A small, greasy surface with charged edges is an awkward thing to grip. The site considered here lies on helices whose exposed faces carry mostly alanine, glycine, isoleucine and valine, so there is little for a binder to hold except shallow nonpolar relief. Around that patch sit several acidic residues, which reward a well-placed positive charge or hydrogen bond and may penalize a negative one. A binder must cover the first without mishandling the second.

The target is a DUF3572 family protein from Phaeovulum, possibly a single domain of it. The binder is a nanobody, numbered sequentially along the chain rather than by an antibody scheme. Structures and outcomes alike are computed; they reflect the predicted quality of the interface, and no experiment stands behind them.

Target sequence: MRIGQDTAEDLAASATIWLAGDPEIAGGFLSATGLAPEDLAQVAGDRGFLLAVLDYLLQRDDWVLAFARDQGIDPALPMLARQVLAGRAGMNWT

Starting binder sequence: QVQLVESGGGLVQAGGSLRLSCAASGSISGILAMGWYRQAPGKQRELVAAILDFDLTIYADSVKGRFTLSRDNAKNTVYLQMNSLKPEDTAVYYCNVRTRESYWGQGTQVTVSS

In the starting model, binder L47, A50, L52 and I58 lay against target I17, with L47 also touching A13. L32 covered G21, L56 sat on A41 and A44, and F54 met P37. R98 packed on W18 and G21, hydrogen-bonded to the backbone of W18 and formed a salt bridge with D70. S102 and W104 also hydrogen-bonded to D70, while Q44 reached the backbone of D74. Binder E46 and D61 lay uncomfortably near target acids, including D10.

Each variant below was built on the current lead, which was replaced only when a variant scored above it.

## Variant 1: L32I/L56Q/R98A

These edits touched three contact points: L32 on target G21, L56 on A41 and A44, and R98 with its contacts to W18, G21 and D70. The variant is predicted to bind far worse, and the model gave no reliable placement for it. Alanine at 98 can supply neither the charge nor the side-chain hydrogen bond of arginine, a likely contributor, though the three edits cannot be separated.

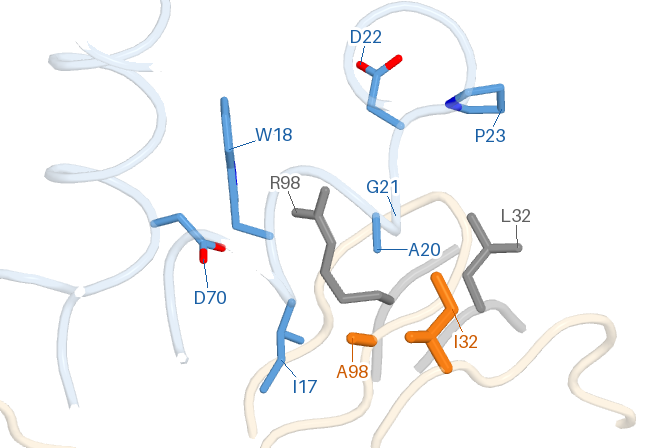
Edits R98A and L32I near target W18, G21 and D70, with the old side chains gray, the new ones orange and the target's residues blue. Throughout, dashed lines are the polar contacts of just the one model drawn; the discussion ignores those that don't recur across predictions.

## Variant 2: L56V/I58V/R100K

L56 packed on target A41 and A44, I58 on I17, and R100 came only near G21. The predicted effect was plainly positive, and all three edits passed into the current lead. V56 kept A41 but not A44, V58 moved to V43, and K100 stayed near G21. Contacts from L47 to A13 and from A50 to I17 disappeared, so the contact list does not explain the gain. Perhaps the smaller side chains settled better on this shallow surface.

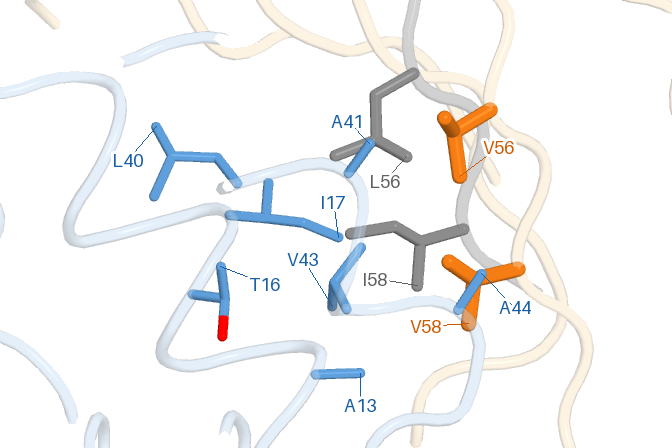
Edits L56V and I58V beside target I17, A41, V43 and A44.

## Variant 3: V56L/R98K/K100L

V56 rested on target A41, K100 lay near G21, and R98 packed on W18 and G21 while hydrogen-bonding to the W18 backbone. Predicted binding was greatly reduced, with no dependable pose. Lysine keeps the positive charge at 98 but not arginine's broad, flat end group, which may matter for the combined packing and hydrogen bonding.

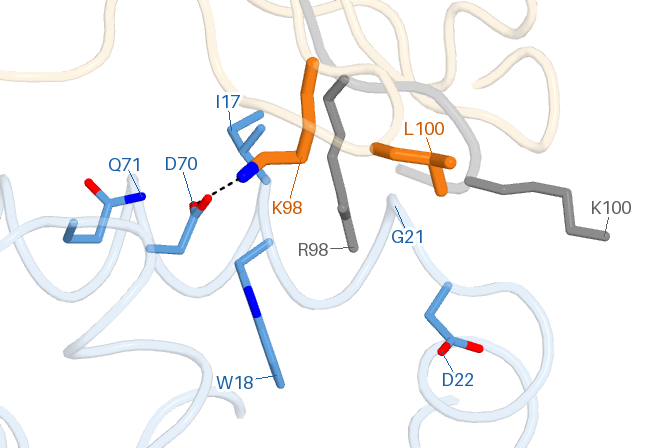
Edits R98K and K100L near target W18, G21 and D70.

## Variant 4: A33S/V58Y/Y59R

A33 sat at the margin of target I17, V58 packed on V43, and Y59 lay close to D10. This variant scores far below the current lead, and its binding pose could not be trusted. An arginine near D10 looks favorable on charge alone, so the trouble may lie elsewhere, perhaps in the bulk of tyrosine at 58.

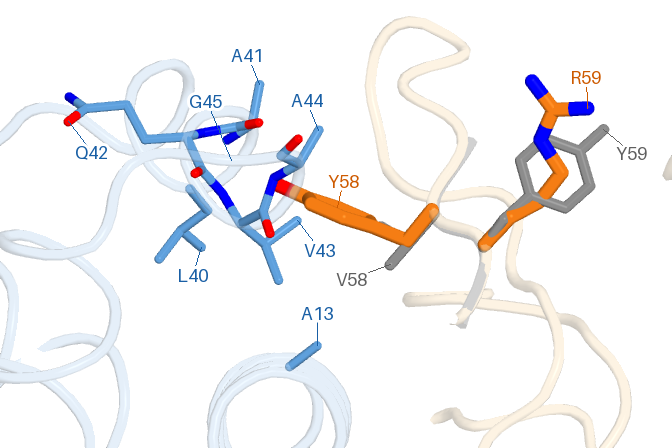
Edits V58Y and Y59R laid onto the current lead's pose, near target A41 and V43.

## Variant 5: V56L/T99S/K100Y

V56 covered target A41, while T99 and K100 both lay near G21 without firm contact. The combination is predicted to impair binding severely, and the model could not place it with confidence. Leucine at 56 had been present in the starting design, so K100Y, which swaps a positive charge for an aromatic ring, is a plausible but unproven source of the loss.

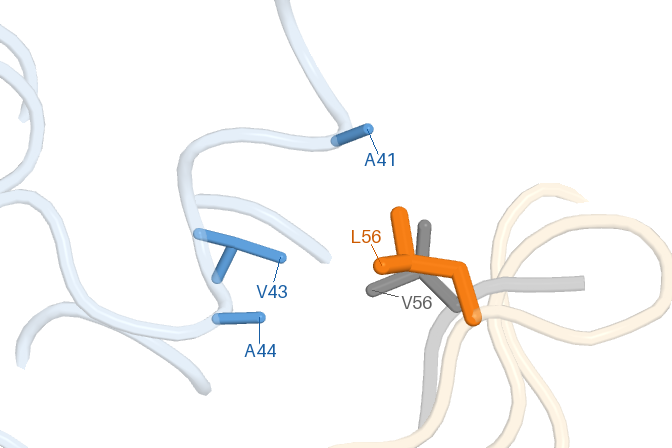
Edit V56L laid onto the current lead's pose, beside target A41, V43 and A44.

## Variant 6: L32N/L52Y

Both residues were nonpolar anchors, L32 on target G21 and L52 on I17. Predicted binding fell sharply, again without a believable pose. Asparagine is polar and would gain little from a nonpolar surface; whether it or the larger tyrosine did more damage is unresolved.

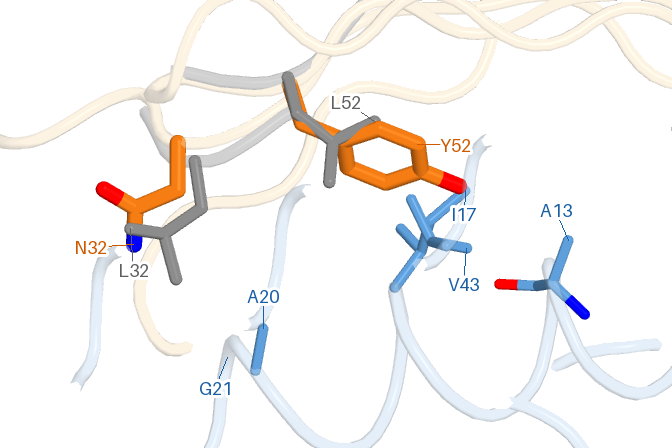
Edits L52Y and L32N laid onto the current lead's pose, near target I17, A20 and G21.

## Variant 7: L32N/V56F/R98V

Here the edits fell on L32 at target G21, V56 at A41, and R98 at W18 and G21. The variant is predicted to bind much worse than the current lead, with its placement left uncertain. Valine cannot make the side-chain hydrogen bond that R98 gave to the W18 backbone, one probable cost among three simultaneous changes.

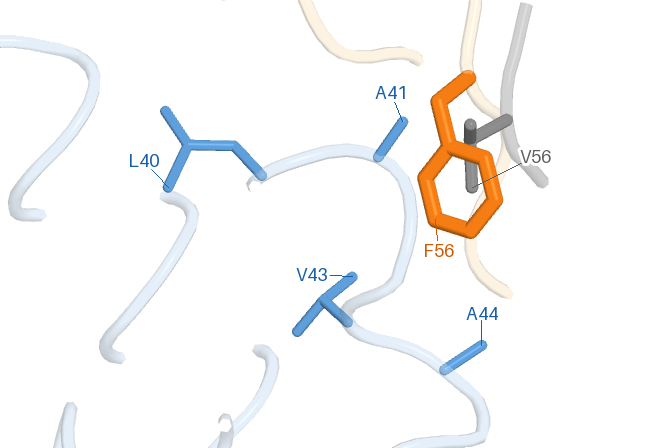
Edit V56F beside target L40, A41, V43 and A44.

## Variant 8: F54Y/V56R

F54 came near target P37, and V56 packed on A41. The predicted effect was strongly negative, and no credible pose emerged. Arginine at 56 would bring a charge to a patch of small nonpolar residues, a likely mismatch, although F54Y changed at the same time.

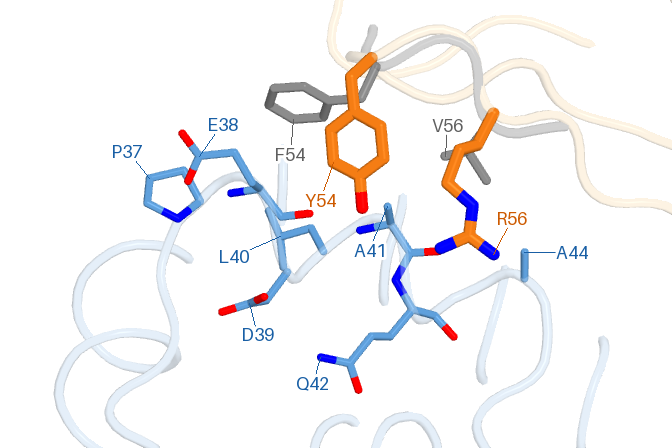
Edits V56R and F54Y laid onto the current lead's pose, near target P37, L40 and A41.

## Variant 9: L52V/S102H

L52 packed on target I17, and S102 hydrogen-bonded to D70. Predicted binding dropped by a wide margin, and the modelled arrangement was unreliable. Histidine can form hydrogen bonds too, but it is much larger than serine and may not fit the same space beside D70.

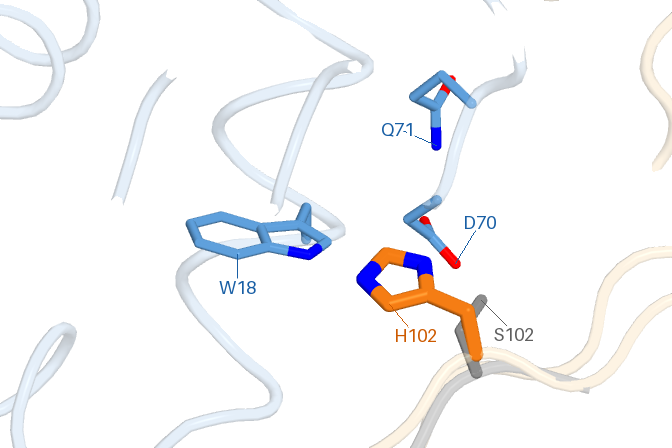
Edit S102H laid onto the current lead's pose, near target W18, D70 and Q71.

## Variant 10: L32V/Y59E

L32 packed on target G21, and Y59 stood close to D10 without settling on it. The variant scores far above the previous lead, and both edits were carried forward. V32 now packed on A20, E59 remained near D10, and V58 lost its contact with V43. Valine's compact nonpolar side chain suits A20, but an acid near D10 should not help by charge. The contacts leave the size of the gain unexplained, and neither edit was tested alone.

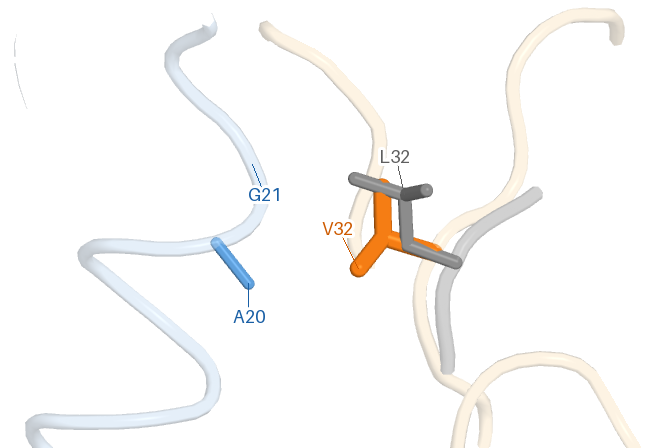
Edit L32V beside target A20 and G21.

## Variant 11: A50V/K100H

In the new lead, A50 lay at the edge of target I17, and K100 hovered near G21, D22 and P23. This pair is predicted to bind far worse. Yet V50 gained packing on I17, Y37 gained a hydrogen bond to S14, and H100 stayed near the same three residues; only W104's packing on Q71 was lost. These contacts do not account for so large a drop, though histidine, usually less charged than lysine, may suit nearby D22 less well.

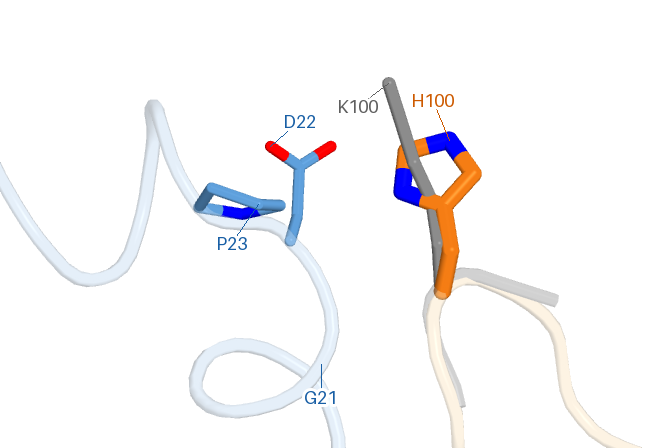
Edit K100H near target G21, D22 and P23.

## Variant 12: V32Y/L52Q/K100R

V32 packed on target A20, L52 on I17 and V43, and K100 lay near G21, D22 and P23. Predicted binding was much reduced, and the pose was not trustworthy. K100R preserves charge, so suspicion falls more naturally on the other two edits: glutamine, for instance, puts a polar group where L52 met nonpolar side chains.

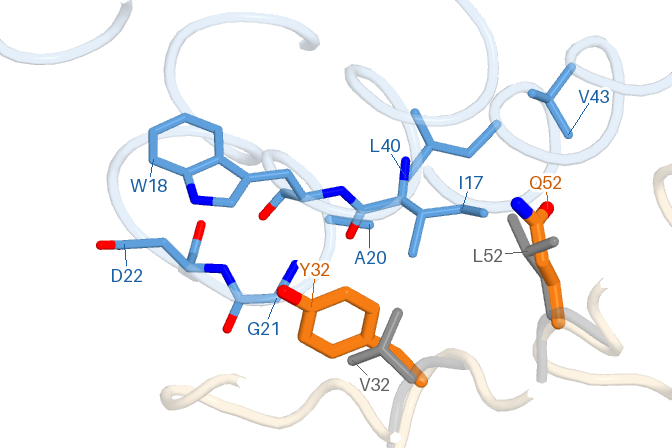
Edits V32Y and L52Q laid onto the current lead's pose, near target I17, A20 and V43.

## Variant 13: R98E/S102P

R98 packed on target I17, W18 and G21 and hydrogen-bonded to the W18 backbone, while S102 hydrogen-bonded to D70. The variant scores far below the lead, with no settled pose. Glutamate reverses the charge at 98 in a region that includes acidic D70, and proline lacks the hydroxyl of S102; both probably hurt.

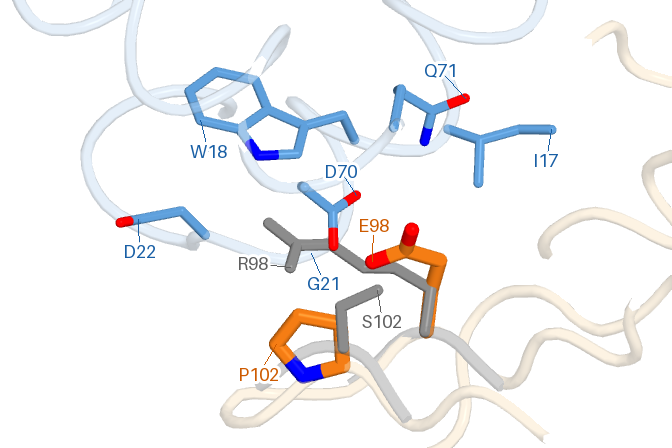
Edits R98E and S102P laid onto the current lead's pose, near target W18, G21 and D70.

## Variant 14: A50L/K100S/S102R

A50 skirted target I17, K100 lay near G21, D22 and P23, and S102 held its hydrogen bond to D70. Binding is predicted to be far weaker, and the model offered no firm placement. Arginine at 102 could attract D70 by charge, so its much greater size may be the problem, but two other edits cloud the reading.

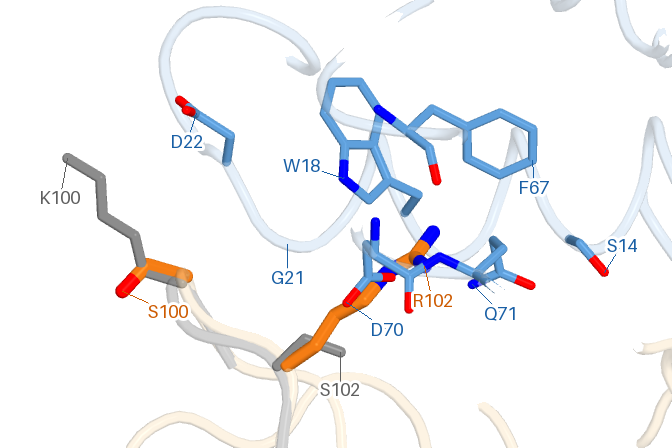
Edits S102R and K100S laid onto the current lead's pose, near target W18, D22 and D70.

## Variant 15: L52V/S102F

L52 packed on target I17 and V43, and S102 hydrogen-bonded to D70. The predicted effect was heavily negative. V52 only grazed I17, while F102 packed on W18 and D70 but could not replace serine's hydrogen bond. Y37 gained packing on Q71, yet V32 lost A20 and W104 lost both its packing on D70 and a hydrogen bond to it. New aromatic contact seems not to have repaid the lost polar contacts.

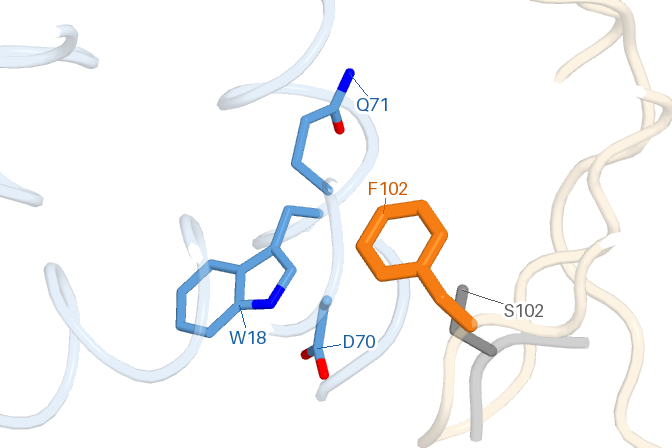
Edit S102F near target W18, D70 and Q71.

## Variant 16: A50P/R98Y

A50 sat beside target I17, and R98 joined packing on I17, W18 and G21 to a hydrogen bond with the W18 backbone. The pair is predicted to impair binding badly, and its pose remained doubtful. Tyrosine offers an aromatic surface but no positive charge, perhaps a poor exchange here; proline may also have disturbed the local backbone.

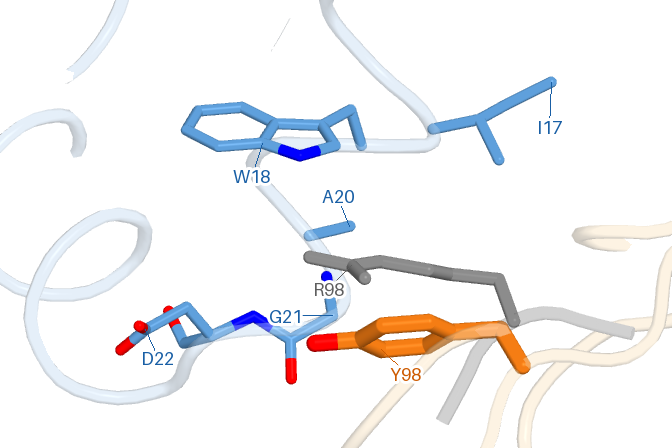
Edit R98Y laid onto the current lead's pose, near target I17, W18 and G21.

## Variant 17: V32L/L52I/V56I

All three edits exchanged one nonpolar residue for another: V32 on target A20, L52 on I17 and V43, and V56 on A41. The variant scores below the current lead, a plain loss rather than a collapse. L32 still packed on A20, I52 kept I17 but lost V43, and I56 added L40 to A41. The missing V43 contact may have outweighed the one gained.

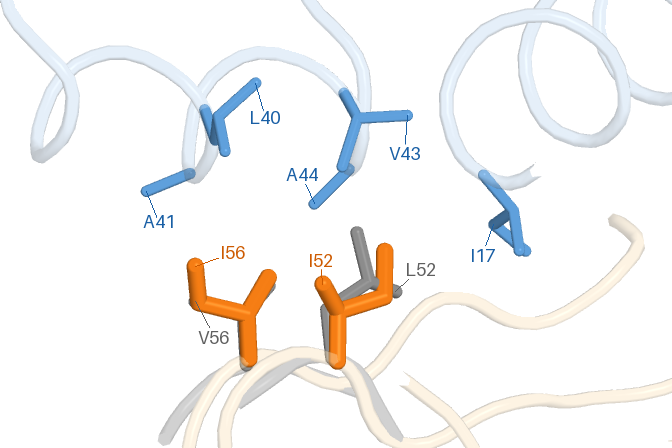
Edits V56I and L52I near target I17, L40, A41 and V43.

## The final design and what the site wants

The best design overall is the lead from variant 10, which carries L32V, L56V, I58V, Y59E and R100K relative to the start. It is predicted to bind far better than the starting design, in a confidently modelled pose.

Final binder sequence: QVQLVESGGGLVQAGGSLRLSCAASGSISGIVAMGWYRQAPGKQRELVAAILDFDVTVEADSVKGRFTLSRDNAKNTVYLQMNSLKPEDTAVYYCNVRTKESYWGQGTQVTVSS

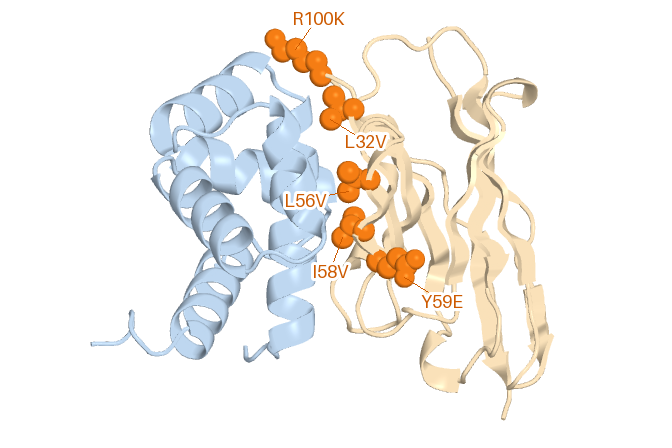
The whole final complex, with the target pale blue, the binder pale orange and the side chains that differ from the start shown as orange spheres.

This target appears to want a compact nonpolar surface beside a precise polar grip. The predictions favor valine at binder 32 and 56, against target A20 and A41, and leucine at 52, against I17 and V43. Polar, charged or bulkier replacements there all appeared in losing combinations, and even close nonpolar relatives brought no gain on the final lead.

R98 is best kept: alanine, lysine, valine, glutamate and tyrosine all accompanied large predicted losses. It pairs packing on I17, W18 and G21 with a hydrogen bond to the W18 backbone. S102 also merits keeping as a small hydrogen-bonding residue at D70, since histidine, proline, arginine and phenylalanine all came with severe losses. Unedited Q44, L47 and W104 complete the interface through I17, the D70 to D74 stretch and L77.

Other lessons are looser. Lysine at 100 belongs to the best design, and no replacement helped. Enlarging A50 never did either, even when it added contact. Glutamate at 59 arrived with a large gain that its position near D10 does not explain, so it is no license to add acids. Because every variant combined edits, these remain preferences for whole combinations, not proven effects of single residues.